Designing a nanobody against a bacterial UspA domain-containing protein

Target sequence: MKMVNSIKPTETTFQRILFCTDFSENADFAFNFAVDAATRHPGSQLYLLHVIPETEAQFWKSYIYEVEGIDAKARHDINERIDQTYRSKLPKDLELKVEFRIGKDYQEILRFTRENQIDLIVMGRQGHNALQEAFFGNVTEKVVRKADSVVLVVPLSYRERLSNS

Starting nanobody: QVQLQESGGGLVQPGGSLRLSCAASGRIAYIRSMSWFRQAPGKEREFVAVARLPFRLAFYADSVQGRFTVSRDDAKNTVYLQMNSLKPEDTAVYYCAILARYYDGDDYVYWGQGTQVTVSA

A model of the two together, with the target as the first chain:
Amino acid sequence: MKMVNSIKPTETTFQRILFCTDFSENADFAFNFAVDAATRHPGSQLYLLHVIPETEAQFWKSYIYEVEGIDAKARHDINERIDQTYRSKLPKDLELKVEFRIGKDYQEILRFTRENQIDLIVMGRQGHNALQEAFFGNVTEKVVRKADSVVLVVPLSYRERLSNS
Amino acid sequence: QVQLQESGGGLVQPGGSLRLSCAASGRIAYIRSMSWFRQAPGKEREFVAVARLPFRLAFYADSVQGRFTVSRDDAKNTVYLQMNSLKPEDTAVYYCAILARYYDGDDYVYWGQGTQVTVSA
């Protein structure tokens, strides 16, 4: 049995919002839009996901094994960056749920999205060292192509238009 | 191709200082970390220090904590190791290593050729 309800424009809501970051300038700018989305949807949950590349995790295991607790130290370093860069910008009544994954970045983003029933993904158009010949970063392109949720892609250049208006 | 060029090694007396540098060049899309390792004769290569991009904090092996400082110039893809209060046990070949994304979209570890540091009276 199939039940069909019409969707009115005012009934589209985002209740589980994912912000993806690689700590690039574009990601930092995109965060403002994730906060705005969460603020406009009272009761929504805002997640921050950072994917640690499997190659970086393997590098630590293979070459830095003698440093006890290196994973914990690395996570602490990342958490301090998140506090300084993102949590400091939050309204007091908005909680940021910070999550880490190890793996290939777009795959872990898509997996997290499915597992947590994310309604909206917010990310920058580019990542670190954006290549001038590419309009999308590799991660963003693959997420946009494969995600089942709404994806909001924020170009860094939009910051200039906001500043000049 | 990606190439690493270390420099700054040499002979120094105990208590002295040296500054190593490592410049990365070639088709690098972005660098995730820049590290220093060392290998003394007859010993396994050991970790010395790492600077992780884009993070501010660096991590050090206990044996060099407080004496060595890693820093970087992101515009030049260069990492430095300032070595102060050098001891004879710091004598080793020092290797630069980077974890970086190549233009094919994959990450690789790249190693330098090494630079000799000798601390002796």

The site is largely helical, with target Phe59, Trp60, Tyr63 and Ile64 forming a hydrophobic face beside Thr55 and Glu56. It extends to a helix bearing Asp77 and Arg81, and to loop residues Phe23 and His128. Numbering is sequential along each chain and follows no antibody scheme. All structures and outcomes are computed predictions and may not reflect real binding.

Round 1 tries A29S in CDR1, where alanine grazes target Asn129. The replacement renders the binder less potent in prediction. No reliable pose emerges, which so marginal a contact does not explain.

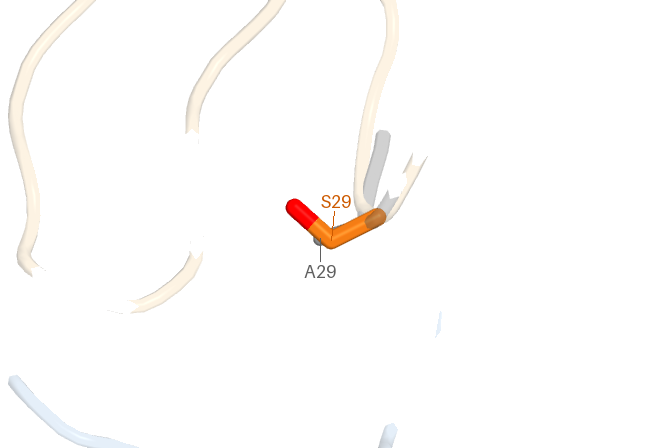
A29S overlaid on the earlier pose, with no target residue near enough to draw; close-ups show old side chains gray, new ones orange and target residues blue. Each close-up shows one of several predicted models, with close polar atoms joined by dashes; the text goes by what most predictions agree on, which may be fewer bonds.

Round 2 tries S33N/L99V/V109I. Ser33 in CDR1 brushes target Phe59; in CDR3, Leu99 contacts target Thr55 and Glu56, and Val109 contacts Phe59. This binder is predicted to engage more tightly than the start and becomes the best design so far. All three new residues pack against target Phe59, suggesting better coverage of its ring, though this round cannot divide the credit.

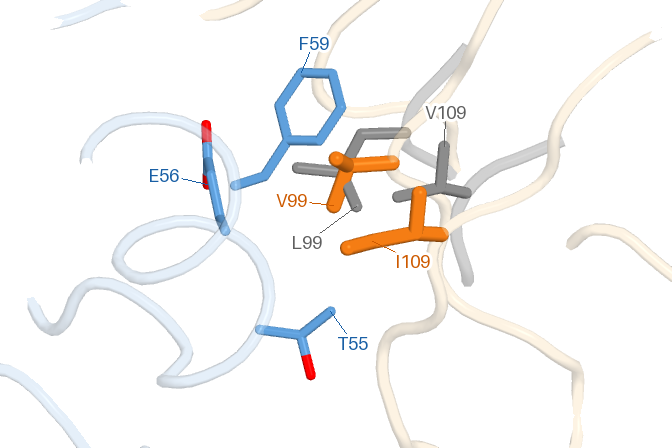
L99V/V109I with target Thr55, Glu56 and Phe59.

Round 3 tries F55S/I109Q. Phe55 in CDR2 lies against target Phe23, Arg81 and Ile82, and Ile109 against Thr55 and Phe59. Set against the best design so far, the variant is a far weaker predicted binder. Its pose is uncertain, perhaps because two hydrophobic contacts turn polar together.

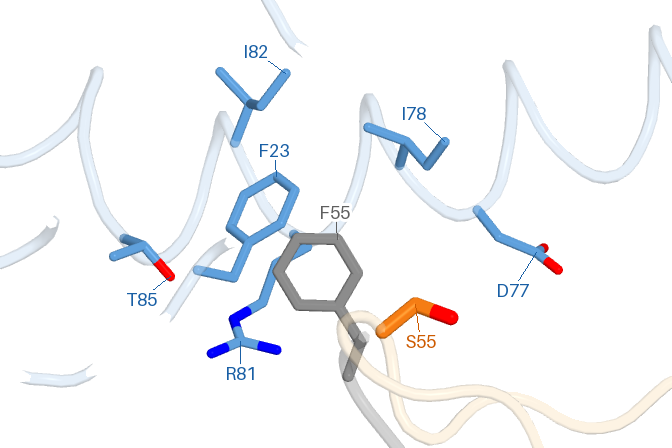
F55S with target Phe23, Arg81 and Ile82.

Round 4 tries V99D, where valine rests on target Glu56 and Phe59. Computed binding shows a loss. Aspartate gains a hydrogen bond to target Thr55 but sits near Glu56, where repulsion probably outweighs it.

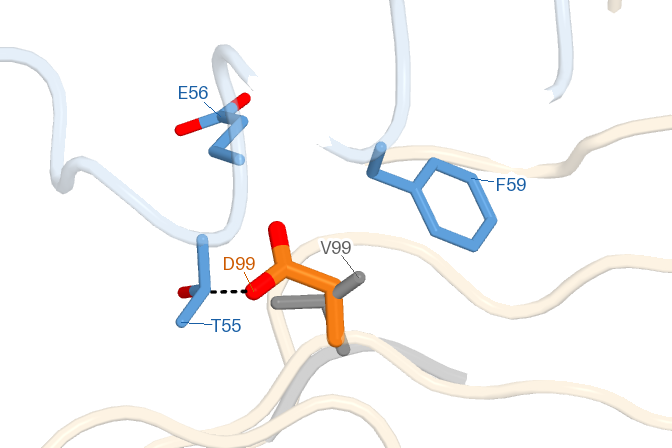
V99D with target Thr55, Glu56 and Phe59.

Round 5 tries Y30E/S35Y/F59M. Tyr30 hydrogen-bonds to target His128, Ser35 grazes target Phe59, and the binder's own Phe59, in CDR2, touches target Trp60, Ile70, Lys73 and Ala74. The variant is expected to associate far less readily. No dependable pose remains to separate the three effects.

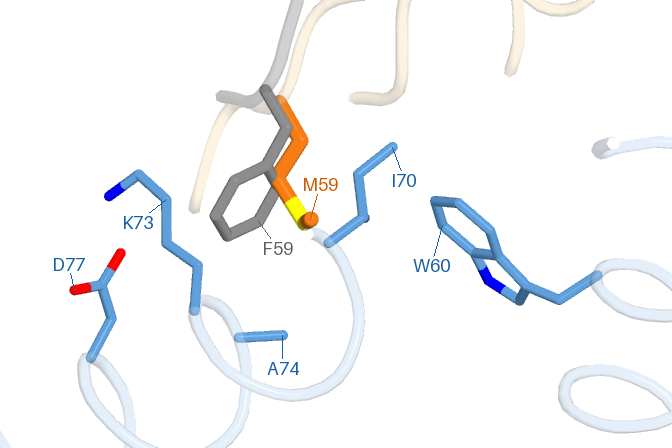
Binder F59M with target Trp60, Ile70, Lys73 and Ala74.

Round 6 tries R52G/F55N in CDR2. Arg52 pairs with target Glu56 and packs on Trp60, while Phe55 meets target Phe23, Arg81 and Ile82. The pair impairs predicted binding. Neither new residue holds a steady contact, so the cost plausibly reflects losing a salt bridge and aromatic packing together.

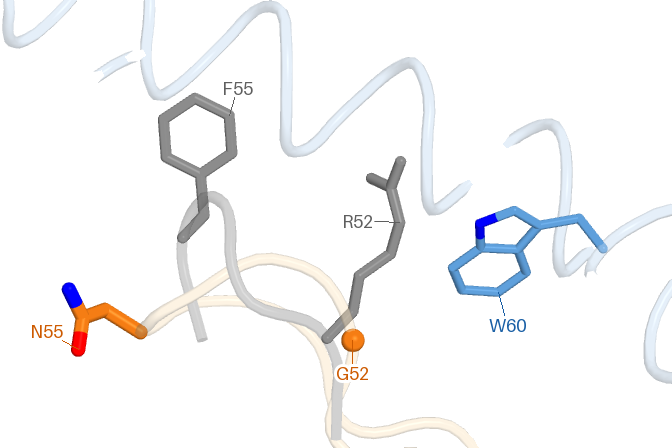
R52G/F55N with target Trp60, the earlier binder overlaid on the new pose.

Round 7 tries V99M/G105L in CDR3. Val99 touches target Glu56 and Phe59, and Gly105 skims target Asn138. These replacements leave the binder far less potent in prediction. The pose is unresolved; methionine may fit poorly, or losing glycine may restrict the loop.

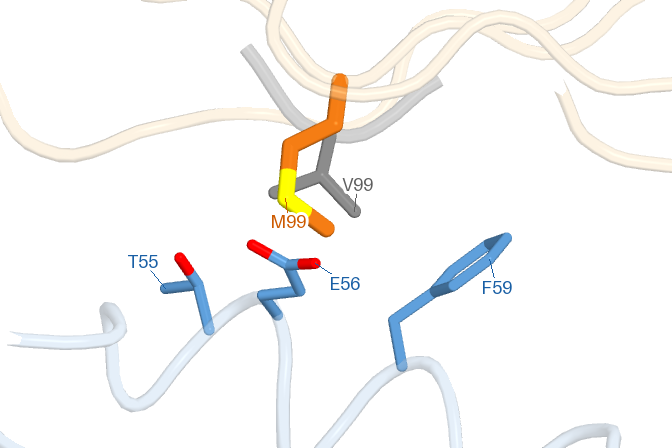
V99M with target Thr55, Glu56 and Phe59.

Round 8 tries N33H/F55W/Y108L. Asn33 contacts target Phe59, Phe55 contacts Phe23, Arg81 and Ile82, and Tyr108 brushes Thr55. This binder is modelled to engage less tightly than the best design so far. His33 trades target Phe59 for Trp60 and a hydrogen bond to Glu56, Trp55 loses Ile82, and Leu108 stays peripheral. The larger rings may fit less well, but neither is tested alone.

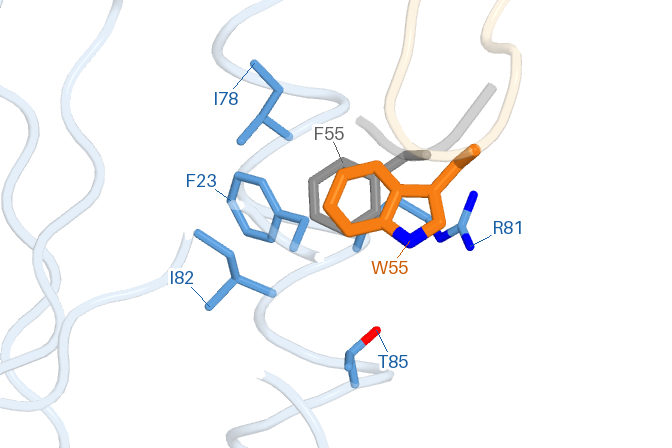
F55W with target Phe23, Arg81 and Ile82.

Round 9 tries S35Y alone, at the CDR1 serine that grazes target Phe59. The variant is a far weaker predicted binder. It has no reliable pose, suggesting too little room for a ring. This replacement could suffice to explain round 5.

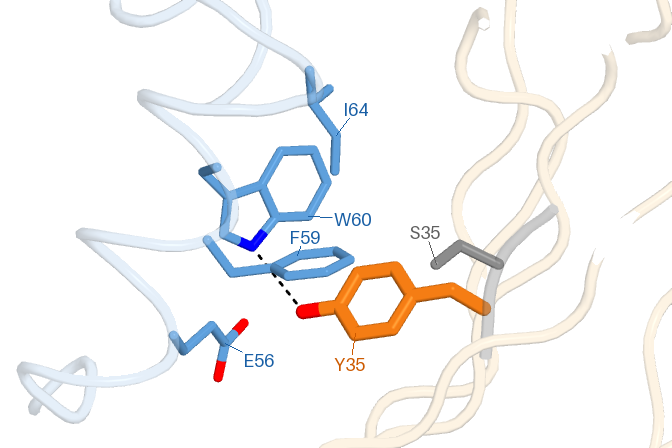
S35Y with target Glu56, Phe59, Trp60 and Ile64.

Round 10 tries A29S/N33T/V99D. Ala29 skims target His128 and Asn129, Asn33 touches Phe59, and Val99 touches Glu56 and Phe59. The computed result is a large loss. The pose is uncertain, and the repulsion suspected in round 4 may contribute again.

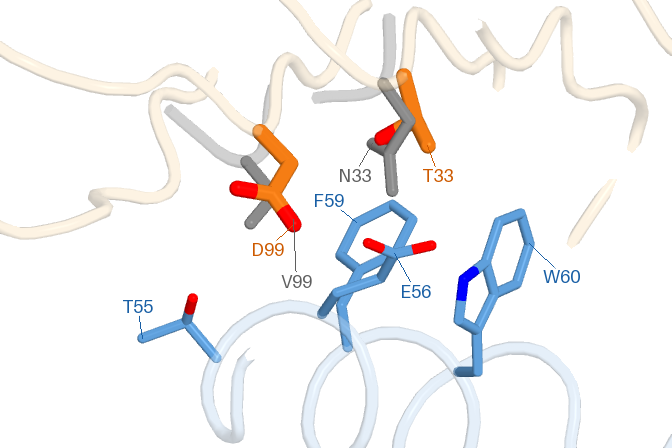
N33T/V99D with target Thr55, Glu56, Phe59 and Trp60.

Round 11 tries V99L, restoring the starting residue where valine meets target Glu56 and Phe59. The variant is expected to associate less readily. Leucine touches target Thr55 and Glu56, but both it and binder Asn33 lose target Phe59. Compact valine apparently seats that ring better, supporting its part in round 2.

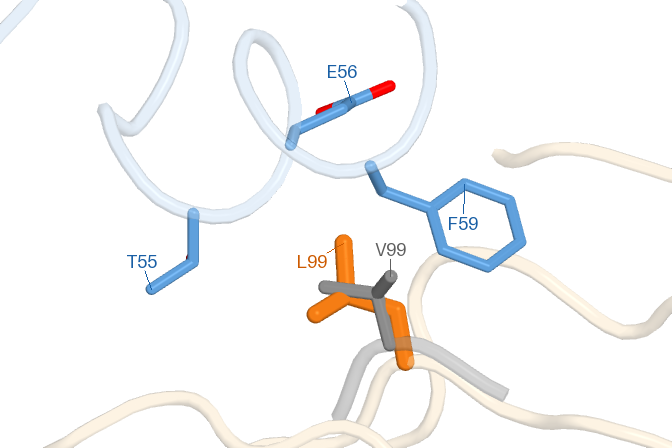
V99L with target Thr55, Glu56 and Phe59.

Round 12 tries A29S/R32Y in CDR1. Ala29 grazes target His128 and Asn129, while Arg32 lies on Pro53 and forms a salt bridge with Glu56. The pair improves predicted binding and is carried forward. Ser29 stays marginal, Tyr32 keeps Pro53 without the bridge, and binder Val99 gains target Thr55. Aromatic rings pack well on proline, making tyrosine the likelier contributor, though it is not tested alone.

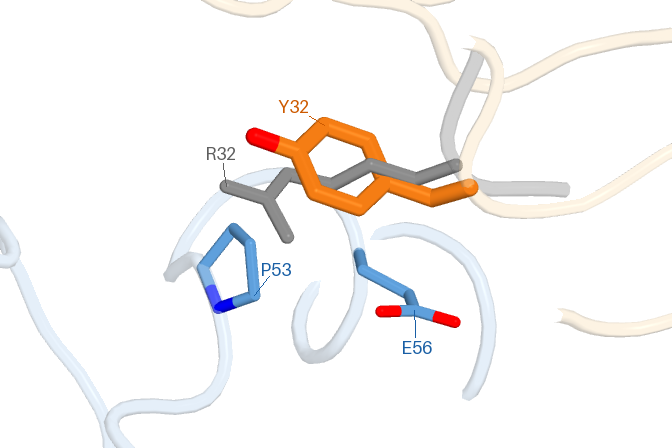
R32Y with target Pro53 and Glu56.

Round 13 tries S29F/F55L/V99F. Ser29 skims target His128 and Asn129, Phe55 contacts Phe23 and Arg81, and Val99 contacts Thr55, Glu56 and Phe59. The replacements render the binder far less potent in prediction. No trustworthy pose results; crowding at 99 or the missing ring at 55 could be responsible.

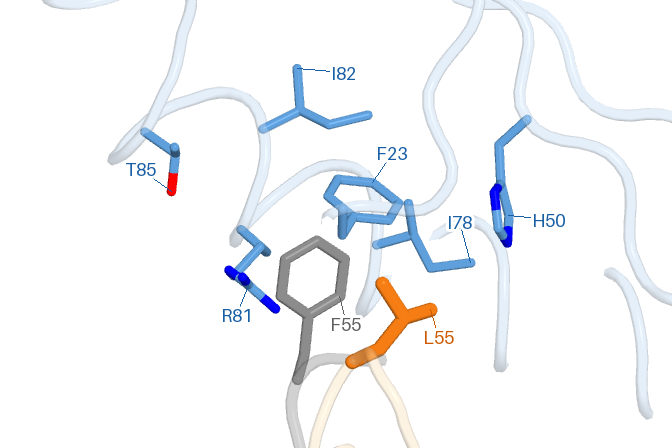
F55L with target Phe23, Ile78, Arg81 and Ile82.

Round 14 tries S35D/F55K/L57F. Ser35 brushes target Phe59, Phe55 meets Phe23 and Arg81, and Leu57 rests on Asp77. This binder is predicted to engage far less tightly than the best design so far. Asp35 packs on target Phe59 and Phe57 keeps Asp77, but Lys55 finds no stable partner. Charges probably suit neither hydrophobic patch.

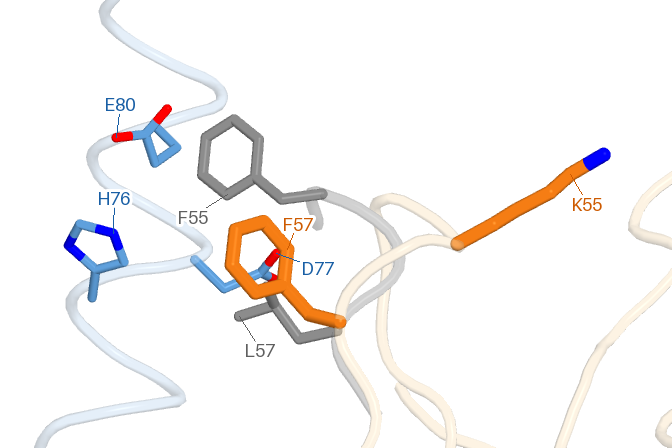
F55K/L57F with target His76, Asp77 and Glu80, the earlier binder overlaid on the new pose.

Round 15 tries V99L on the current background, where valine touches target Thr55, Glu56 and Phe59. The variant is a far weaker predicted binder. Leucine again loses target Phe59, as does binder Ala97, reinforcing the inference that side-chain shape matters here.

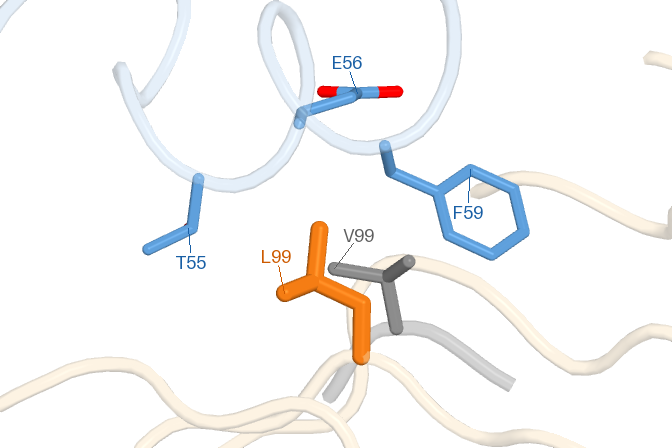
V99L in the Tyr32 background, with target Thr55, Glu56 and Phe59.

Round 16 tries Y30S in CDR1, where tyrosine lies against target His128. Computed binding shows a gain, making this the best design so far. Serine keeps His128, binder Tyr32 gains packing and a hydrogen bond with target His50, and Asn33 gains Glu56. Removing bulk may let the loop settle closer.

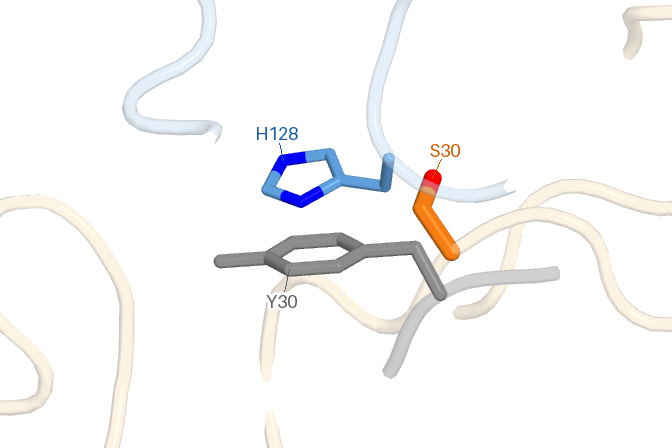
Y30S with target His128.

Round 17 tries L53R/P54A/Y103D. In CDR2, Leu53 grazes target Asp22 and His128, and Pro54 contacts Phe23 and Ile78; Tyr103 in CDR3 has no steady partner. The variant is expected to associate less readily. Arg53 packs on target His128, Ala54 loses Ile78, and Asp103 makes no lasting contact. Binder Tyr32 and Asn33 lose their hydrogen bonds to target His50 and Glu56, which may explain the decline.

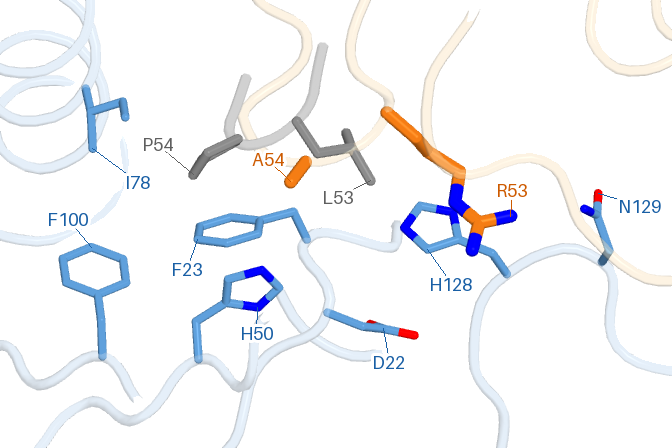
L53R/P54A with target Asp22, Phe23, Ile78 and His128.

Round 18 tries Y103D alone, at that same unpartnered tyrosine. It greatly impairs predicted binding. Aspartate has no steady contact either, yet binder Tyr32 again loses target His50. The effect seems indirect, and the contacts do not reveal its route.

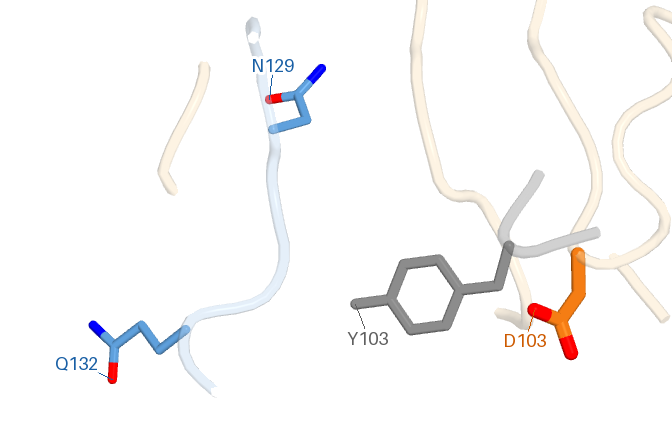
Y103D with target Asn129 and Gln132.

The overall best is the round 16 design, carrying A29S/Y30S/R32Y/S33N/L99V/V109I. Its modelled interface is confident, and its predicted binding is far better than the start's.

Final nanobody: QVQLQESGGGLVQPGGSLRLSCAASGRISSIYNMSWFRQAPGKEREFVAVARLPFRLAFYADSVQGRFTVSRDDAKNTVYLQMNSLKPEDTAVYYCAIVARYYDGDDYIYWGQGTQVTVSA

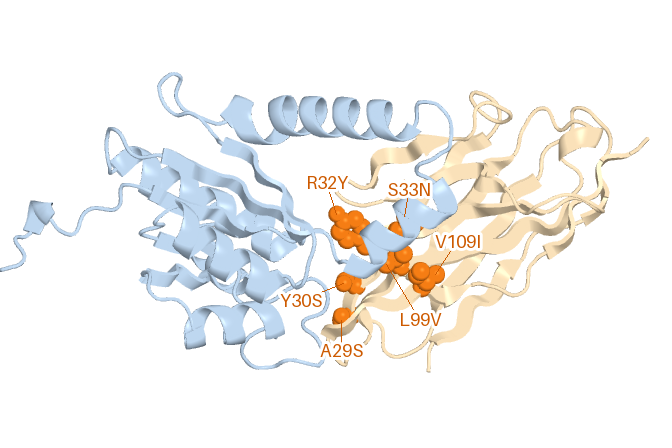
The final complex, target pale blue and binder pale orange, with side chains that differ from the start as orange spheres.

The predictions favor close packing around target Phe59 by binder Asn33, Val99 and Ile109, with valine clearly preferred to leucine or aspartate at 99. Framework Phe37, Phe47 and Trp111, never varied, cover the adjoining hydrophobic surface. Target Glu56 takes a salt bridge from binder Arg52 and a hydrogen bond from Asn33. In CDR1, the favored arrangement is a small serine at 30 beside an aromatic hydrogen-bonding tyrosine at 32, which reaches target His50 and Pro53.

In CDR2, the predictions favor keeping Phe55 against target Phe23, Arg81 and Ile82, and binder Phe59 against target Ile70 through Asp77, although both were only replaced in combination. They disfavor a bulky ring at binder position 35, negative charge near target Glu56, and aspartate at binder position 103, even though that position makes no steady contact.